An antibody Fv against a Bathyarchaeota DNA-binding protein

A phenylalanine sits on a helical stretch of the target, a DNA-binding protein from unclassified Candidatus Bathyarchaeota, with glutamates, a histidine and an arginine nearby. This site was the subject of a series of substitutions in an antibody Fv. All structures and changes in binding were computed, and none was measured.

Target sequence: MSREEAEALKDRCRNYLETYEFHMSREMYALAMFDLEQALQLYVKAKLLEEGVAYPRTHSIRRLLEILADVKGDDELMSLIRKYAIELRLLEEAYITSRYVAIEFRKDEVLKVKKAFDEVMNHV

Starting Fv: VH: EVQLVESGGGLVQPGGSLRLSCAASGYTDDEYVTNWVRQAPGKGLEWVGWIIPESGKPTYAADFKRRFTFSLDTSKSTAYLQMNSLRAEDTAVYYCAKEFFRPDNPSRLEIVWGQGTLVTVSS VL: DIQMTQSPSSLSASVGDRVTITCSASQDVSFLLNWYQQKPGKAPKVLIYFASRLQSGVPSRFSGSGSGTDFTLTISSLQPEDFATYYCQQARGGRYTFGQGTKVEIK

Predicted structure:
């Protein structure tokens, strides 16, 4: 049950990563930021399920990552969370603002966030 | 269902001008680009450029930048292609196309083309 | 400035044949490659997007594969309605480019 759910979340994450690439190729940077937020959130939730965390009560990316770091005793992940605090906040804000307010992002801003995303994803 | 309809084609003399329209109907998301593509008789497909509805920023293939201008009227869900200083080699069917994800189905890309409008540049 | 090279430029085949068309990009386009079918007097029809994703309503005899610079469209058993011109189109970066087309004709 939870293993099947974790794999489904990972499949959805992969879909958002493909959509990210499409939106970047079309210069749709606000949608690309939304895709990265969704991809990271789903993947971290999948990783929490694999660690036996039954159900996280928060959808904040930074809090989900902190919970995962605590569950695994992962000091390096905690260090990455601190290192990329601004980029992770921007991802959380892109999710909220893309639903209610049109916000323009530049390509270089998305790529800076993508670098943080990649380092976190490669670690977890 | 999303539909695109081009109009404004016709016969024009060399040096003349035409404005093509691409009217969208059905579900449309103004965040997604509108592409223009042309096809000369018996030839392959050639990208002319696109315009981003959200920013109004156009991107042209290099050969068209000086003679062609894209614009939008978002209140009418219509994209325009203004063609100036037309040449015989601009004779082609002109298509518009959109690629988009619906908000309720971000896993499936939708690609829609219009039927095309013929531009003939001839004396 | 990404060039797309299709091969072959034309081919003759019989109904029931397996047909393979290749597309090579001058630069890495990741998975951002589409395949189109076009019949005379008609707009192009998308068959495959994102290199390998089958568009809704397209028969399963069509399939796409590849990533990076080398891509393949395969028709597993050619049908009479499949005689058409096929185009690949890269969709990475801020501009599109199309292959020159591959015309599939009756043998």
């Amino acid at each position: 049950m939870s293993r099947e759910e974790a794999e489904a979340l990972k499949d959805r994450c992969r879909n958002y990563l493909e959509t990210y690439e499409f939106h970047m190729s079309r210069e749709m940077y606000a949608l690309a930021m939304f895709d990265l937020e969704q991809a990271l959130q789903l993947y971290v939730k999948a990783k929490l399920l694999e660690e036996g965390v039954a159900y996280p009560r928060t959808h904040s990316i930074r809090r989900l990552l902190e919970i995962l770091a605590d569950v695994k005793g992962d000091d390096e992940l905690m260090s990455l969370i601190r290192k990329y605090a601004i980029e992770l906040r921007l991802l959380e804000e892109a999710y909220i603002t893309s639903r209610y307010v049109a916000i323009e992002f530049r390509k270089d801003e998305v790529l800076k966030v993508k670098k943080a995303f990649d380092e976190v994803m490669n670690h977890v | 269902e999303v539909q695109l309809v081009e109009s404004g084609g016709g016969l024009v003399q060399p040096g003349g001008s035409l404005r093509l329209s691409c009217a969208a109907s059905g579900y449309t998301d103004d965040e997604y680009v509108t592409n223009w593509v042309r096809q000369a008789p018996g030839k392959g497909l050639e990208w002319v450029g696109w315009i981003i509805p959200e920013s109004g920023k156009p991107t042209y293939a290099a050969d068209f930048k000086r003679r062609f201008t894209f614009s939008l009227d978002t209140s009418k869900s219509t994209a325009y292609l203004q063609m100036n200083s037309l040449r015989a080699e601009d004779t082609a069917v002109y298509y518009c196309a959109k690629e988009f994800f619906r908000p309720d189905n971000p896993s499936r890309l939708e690609i829609v083309w219009g039927q095309g409008t013929l531009v003939t540049v001839s004396s | 400035d990404i060039q797309m090279t299709q091969s072959p430029s034309s081919l003759s085949a019989s109904v029931g044949d397996r047909v393979t068309i290749t597309c090579s990009a001058s630069q890495d386009v990741s998975f951002l490659l589409n395949w189109y079918q076009q019949k005379p007097g008609k707009a192009p029809k998308v068959l495959i997007y994102f290199a390998s994703r089958l568009q809704s309503g397209v028969p399963s005899r069509f399939s796409g594969s590849g990533s990076g610079t080398d891509f393949t469209l395969t028709i597993s058993s050619l049908q009479p309605e499949d005689f058409a011109t096929y185009y690949c189109q890269q969709a990475r970066g801020g501009r599109y480019t199309f292959g020159q087309g591959t015309k599939v004709e009756i043998k």

Numbering runs sequentially along each chain. In the starting model, that phenylalanine, target Phe22, lay against heavy-chain Tyr32, Glu99, Phe101 and Leu109 and light-chain Leu32 and Phe50. Salt bridges joined heavy-chain Glu99 to target Arg26 and light-chain Arg53 to target Glu18. Each step was made on the best design so far, called the working design, and compared with it.

The first step changed heavy-chain isoleucine 52 to asparagine, in CDR-H2, and the result ranked higher. Isoleucine had packed against target Glu27, whereas asparagine only brushed Arg26, Glu27 and Met28. A polar amide may suit this charged spot better than a hydrocarbon does. The substitution was kept.

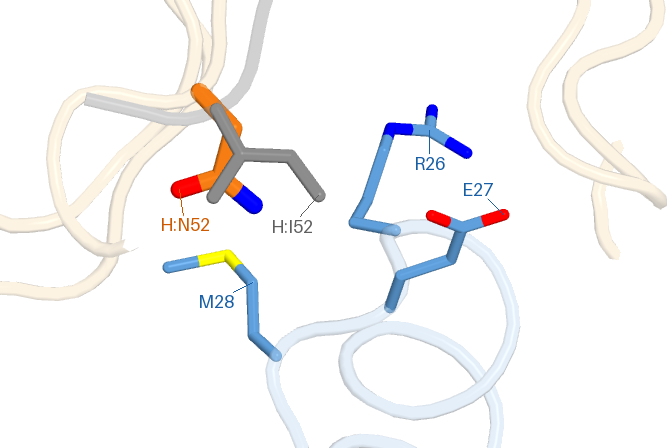
Heavy-chain isoleucine 52 to asparagine beside target Arg26, Glu27 and Met28, with the old side chain gray, the new one orange and target residues blue. Here and below, any dashes link polar atoms that lie close in one sampled model; some don't hold up in repeat predictions, and the text doesn't count them.

Changing heavy-chain asparagine 52 to glutamine left the ranking about the same. The longer amide still grazed target Arg26 and Glu27, though no longer Met28, so its extra reach apparently added nothing. Asparagine stayed.

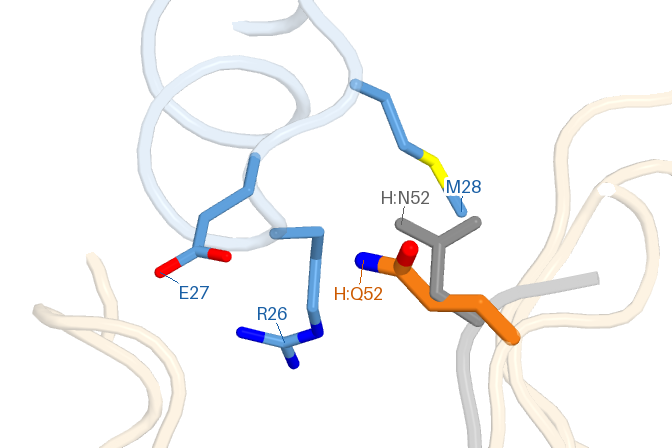
Heavy-chain asparagine 52 to glutamine beside target Arg26, Glu27 and Met28.

The next step paired heavy-chain proline 106 to threonine with light-chain arginine 92 to lysine, and predicted binding hardly moved. In CDR-H3, proline had rested on target Tyr16 and made a backbone hydrogen bond to Thr19, while threonine only skimmed Asn15. In CDR-L3, lysine touched target Ser25 as lightly as arginine had. The contacts do not explain why the losses went unpenalized, and neither substitution was kept.

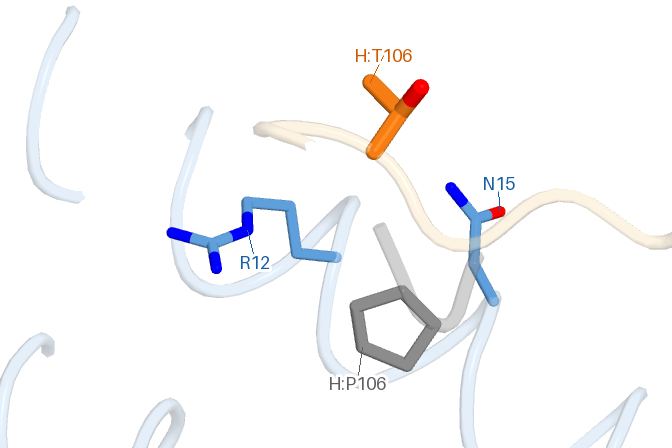
Heavy-chain proline 106 to threonine near target Arg12 and Asn15, with the old binder laid onto the new pose.

Heavy-chain glutamate 54 to aspartate, in CDR-H2, ranked about level with the working design. Glutamate had made glancing contact with target Met28, Ala30 and Glu104, and the shorter acid made no consistent contact. There was probably little to lose at this peripheral position, and glutamate remained.

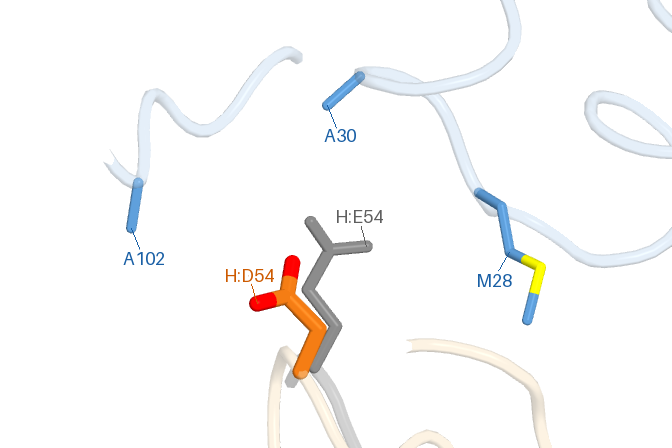
Heavy-chain glutamate 54 to aspartate with target Met28, Ala30 and Ala102.

A variant combining light-chain phenylalanine 50 to tyrosine and arginine 53 to lysine, both in CDR-L2, was predicted to bind worse. Tyrosine preserved the packing against target Glu18 and Phe22. Lysine kept the salt bridge to target Glu18 but lacked arginine's hydrogen bond to Asn15, and light-chain Leu32 gained contact with target Glu21. The added hydroxyl may have been hard to accommodate, or lysine may have fitted less well, but the two effects could not be separated. Both substitutions were dropped.

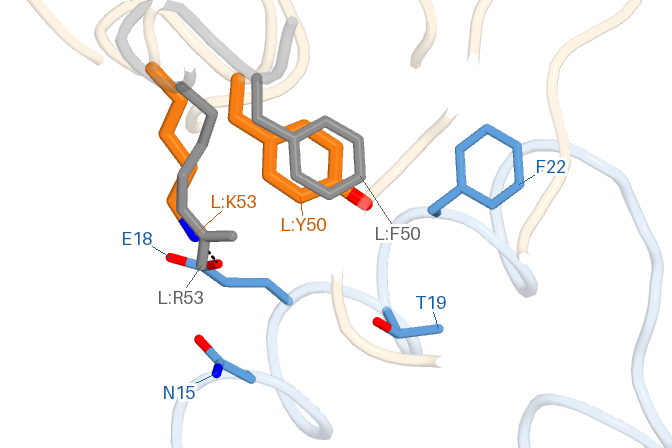
Light-chain phenylalanine 50 to tyrosine and arginine 53 to lysine with target Asn15, Glu18, Thr19 and Phe22.

Heavy-chain tyrosine 32 to glutamine, together with light-chain leucine 32 to alanine, ranked far lower. The CDR-H1 tyrosine had covered target Phe22, His23 and Met28 and hydrogen-bonded to His23, while the CDR-L1 leucine also lay against target Phe22. The variant could not be placed reliably on the target, so its contacts are unknown. Removing nonpolar surface from around that ring is a plausible cause, though neither substitution can be blamed individually. The working design was unchanged.

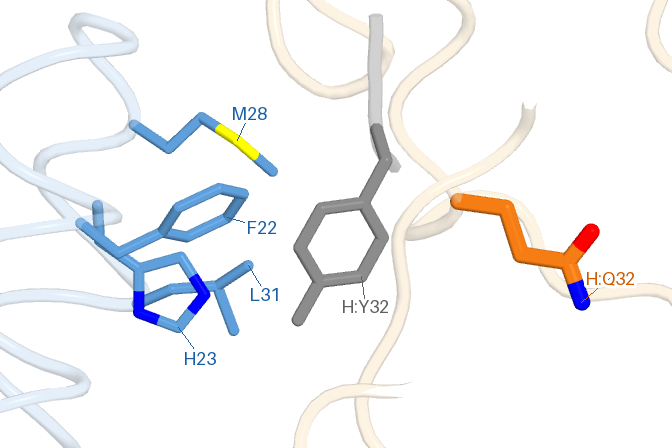
Heavy-chain tyrosine 32 to glutamine with target Phe22, His23, Met28 and Leu31.

With heavy-chain serine 107 changed to valine, in CDR-H3, the Fv was expected to be a stronger binder. Serine had packed against target Asn15 alone, and valine reached Tyr16 as well. Its branched, nonpolar side chain probably offered the aromatic residue a better surface than a small hydroxyl could. Valine joined the working design.

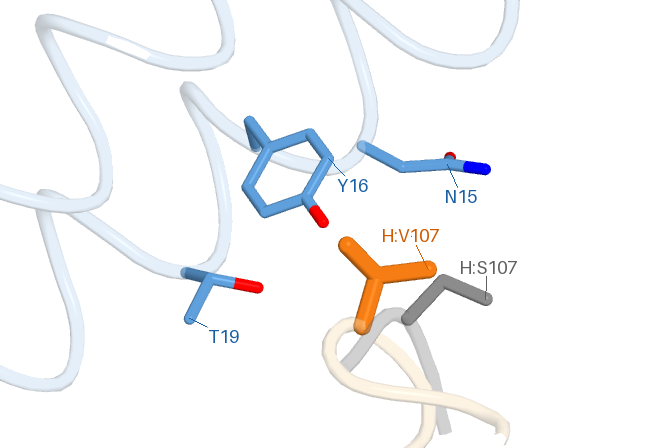
Heavy-chain serine 107 to valine beside target Asn15, Tyr16 and Thr19.

Light-chain phenylalanine 50 to arginine was predicted to bind far worse. Phenylalanine had lain against target Glu18 and Phe22, and with arginine no dependable model of the complex emerged. Although a positive charge might seem a natural partner for the glutamate, the result suggests that flat, nonpolar packing mattered more here. Phenylalanine was retained.

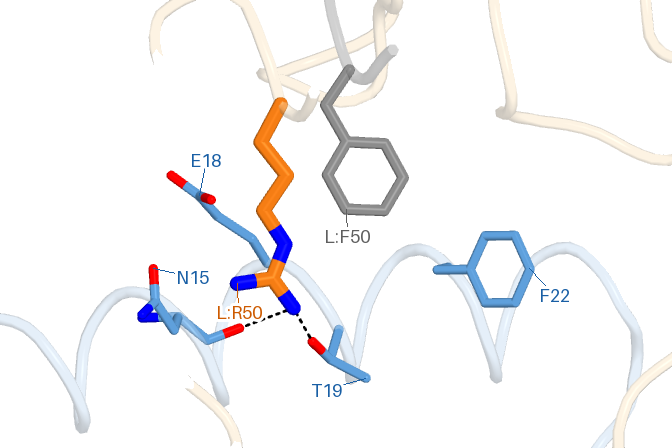
Light-chain phenylalanine 50 to arginine with target Asn15, Glu18, Thr19 and Phe22.

In CDR-L3, light-chain tyrosine 96 to glutamine ranked higher. Tyrosine had both packed against and hydrogen-bonded to target Arg26, which glutamine scarcely reached. Those contacts do not account for the gain. The substitution was carried forward.

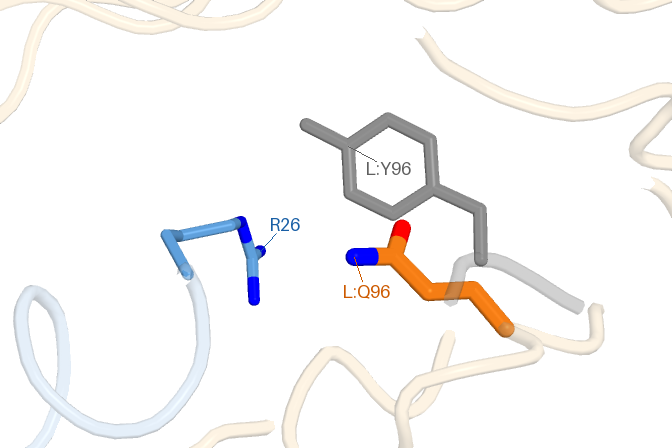
Light-chain tyrosine 96 to glutamine beside target Arg26.

The following step combined heavy-chain serine 55 to glutamate with light-chain phenylalanine 31 to isoleucine, giving an Fv predicted to bind better. Neither residue at the CDR-H2 position held a lasting contact with the target. In CDR-L1, isoleucine kept phenylalanine's packing against target Glu18 but gave up Glu21. Elsewhere, heavy-chain Tyr32 gained packing with target Phe22 and His23 and a hydrogen bond to His23, while leaving target Leu31. Heavy-chain Val33 lost its contact with target Arg26, and heavy-chain Asn52 lost a hydrogen bond to that residue's backbone.

The interface may have settled differently, although the gained contacts had also appeared in earlier models. Neither substitution could be credited alone, and both entered the working design.

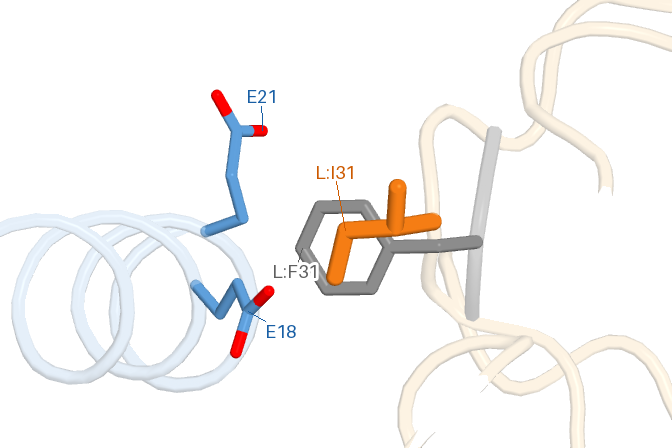
Light-chain phenylalanine 31 to isoleucine beside target Glu18 and Glu21.

Changing light-chain phenylalanine 50 to isoleucine and arginine 53 to proline produced what was expected to be a weaker binder. The ring had spanned target Glu18, Thr19 and Phe22, but isoleucine met only Glu18. Arginine had formed salt bridges with target Asp11 and Glu18, and proline offered no stable contact in their place. Lost packing, lost charge pairing or proline's constraint on the loop could each have contributed. The pair was set aside.

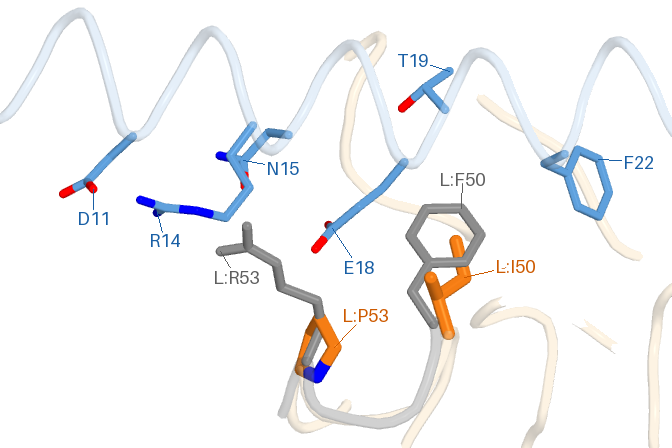
Light-chain phenylalanine 50 to isoleucine and arginine 53 to proline with target Asp11, Arg14, Asn15, Glu18, Thr19 and Phe22.

Heavy-chain glutamate 31 to lysine, made alongside light-chain phenylalanine 50 to lysine, ranked far lower. The CDR-H1 position stayed marginal, brushing target Met28 and Leu31 before and target Met28 and Arg99 afterward. The light-chain lysine packed against target Glu18, formed a salt bridge with it and hydrogen-bonded to Thr19, but lost Phe22. New polar bonds may have been a poor exchange for aromatic packing, as the earlier arginine result would suggest, though the heavy-chain charge reversal could also have cost something. Neither was adopted.

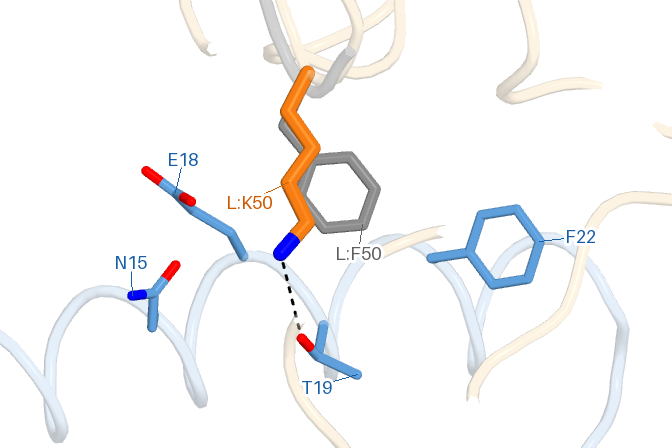
Light-chain phenylalanine 50 to lysine with target Asn15, Glu18, Thr19 and Phe22.

The design was predicted to bind worse when heavy-chain phenylalanine 101 was changed to proline. This CDR-H3 ring had packed across target Thr19, Phe22 and His23, whereas proline made only faint contact with the latter two. Proline was probably too small to cover that face of the helix, and may also have altered the loop. Phenylalanine stayed.

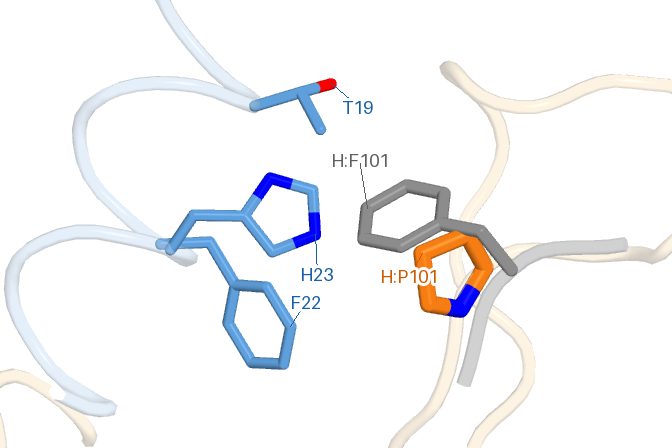
Heavy-chain phenylalanine 101 to proline beside target Thr19, Phe22 and His23.

Light-chain alanine 91 to serine and arginine 92 to tyrosine, neighbors in CDR-L3, together left predicted binding about the same. Serine preserved the backbone hydrogen bond to target Arg26 and added a side-chain bond. Tyrosine lost arginine's backbone hydrogen bond to target Ser25 and merely grazed it. The gain and loss may have offset each other, or both may have been minor. The pair was not taken forward.

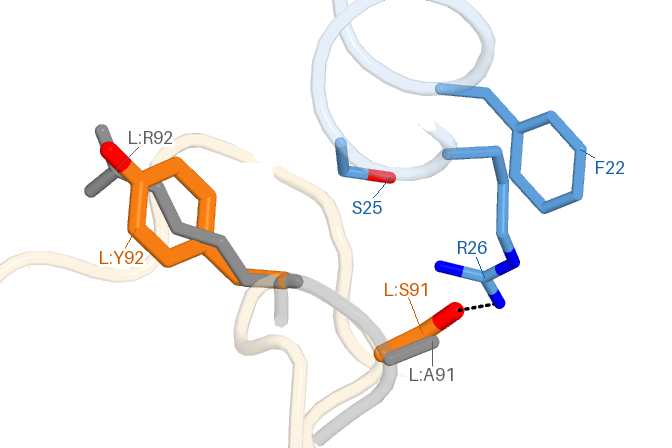
Light-chain alanine 91 to serine and arginine 92 to tyrosine with target Phe22, Ser25 and Arg26.

Light-chain arginine 53 to asparagine ranked on a par with the working design. A hydrogen bond to target Glu18 replaced the salt bridges to Asp11 and Glu18. Meanwhile, heavy-chain Lys57 gained a salt bridge with target Glu27, and light-chain Phe50 lost contact with target Thr19. The positive charge therefore seemed dispensable, although the new bridge may have compensated for it. Arginine was retained.

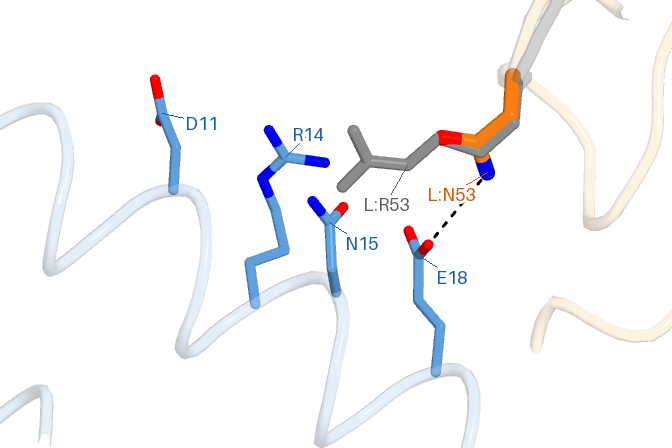
Light-chain arginine 53 to asparagine with target Asp11, Arg14, Asn15 and Glu18.

The best design overall carried heavy-chain isoleucine 52 to asparagine, serine 55 to glutamate and serine 107 to valine, with light-chain phenylalanine 31 to isoleucine and tyrosine 96 to glutamine. It ranked far higher than the starting Fv, and its interface was predicted with confidence.

Final Fv: VH: EVQLVESGGGLVQPGGSLRLSCAASGYTDDEYVTNWVRQAPGKGLEWVGWINPEEGKPTYAADFKRRFTFSLDTSKSTAYLQMNSLRAEDTAVYYCAKEFFRPDNPVRLEIVWGQGTLVTVSS VL: DIQMTQSPSSLSASVGDRVTITCSASQDVSILLNWYQQKPGKAPKVLIYFASRLQSGVPSRFSGSGSGTDFTLTISSLQPEDFATYYCQQARGGRQTFGQGTKVEIK

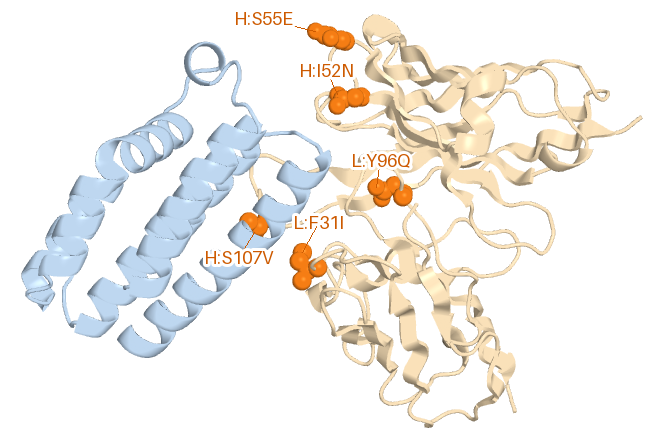
The whole final complex, with the target pale blue, the binder pale orange and side chains that differ from the start as orange spheres.

The predictions favored a largely aromatic and aliphatic enclosure around target Phe22. Light-chain Phe50 and heavy-chain Phe101 had the clearest support, since replacing either alone lowered the ranking. Heavy-chain Tyr32 and light-chain Leu32 were supported only as a pair. Heavy-chain Leu109 and Glu99 completed the enclosure, and heavy-chain Glu99 and Trp50 held target Arg26 with help from the backbone of light-chain Ala91, but these heavy-chain residues were never varied.

Around that core, the models preferred a small nonpolar side chain at heavy-chain 107, against target Asn15 and Tyr16, and amides at heavy-chain 52 and light-chain 96, near target Arg26. Light-chain 53 accepted either arginine or asparagine as a partner for target Glu18. The predictions argued against shrinking the side chains around target Phe22, putting proline at heavy-chain 101, or trading the ring at light-chain 50 for a positive charge.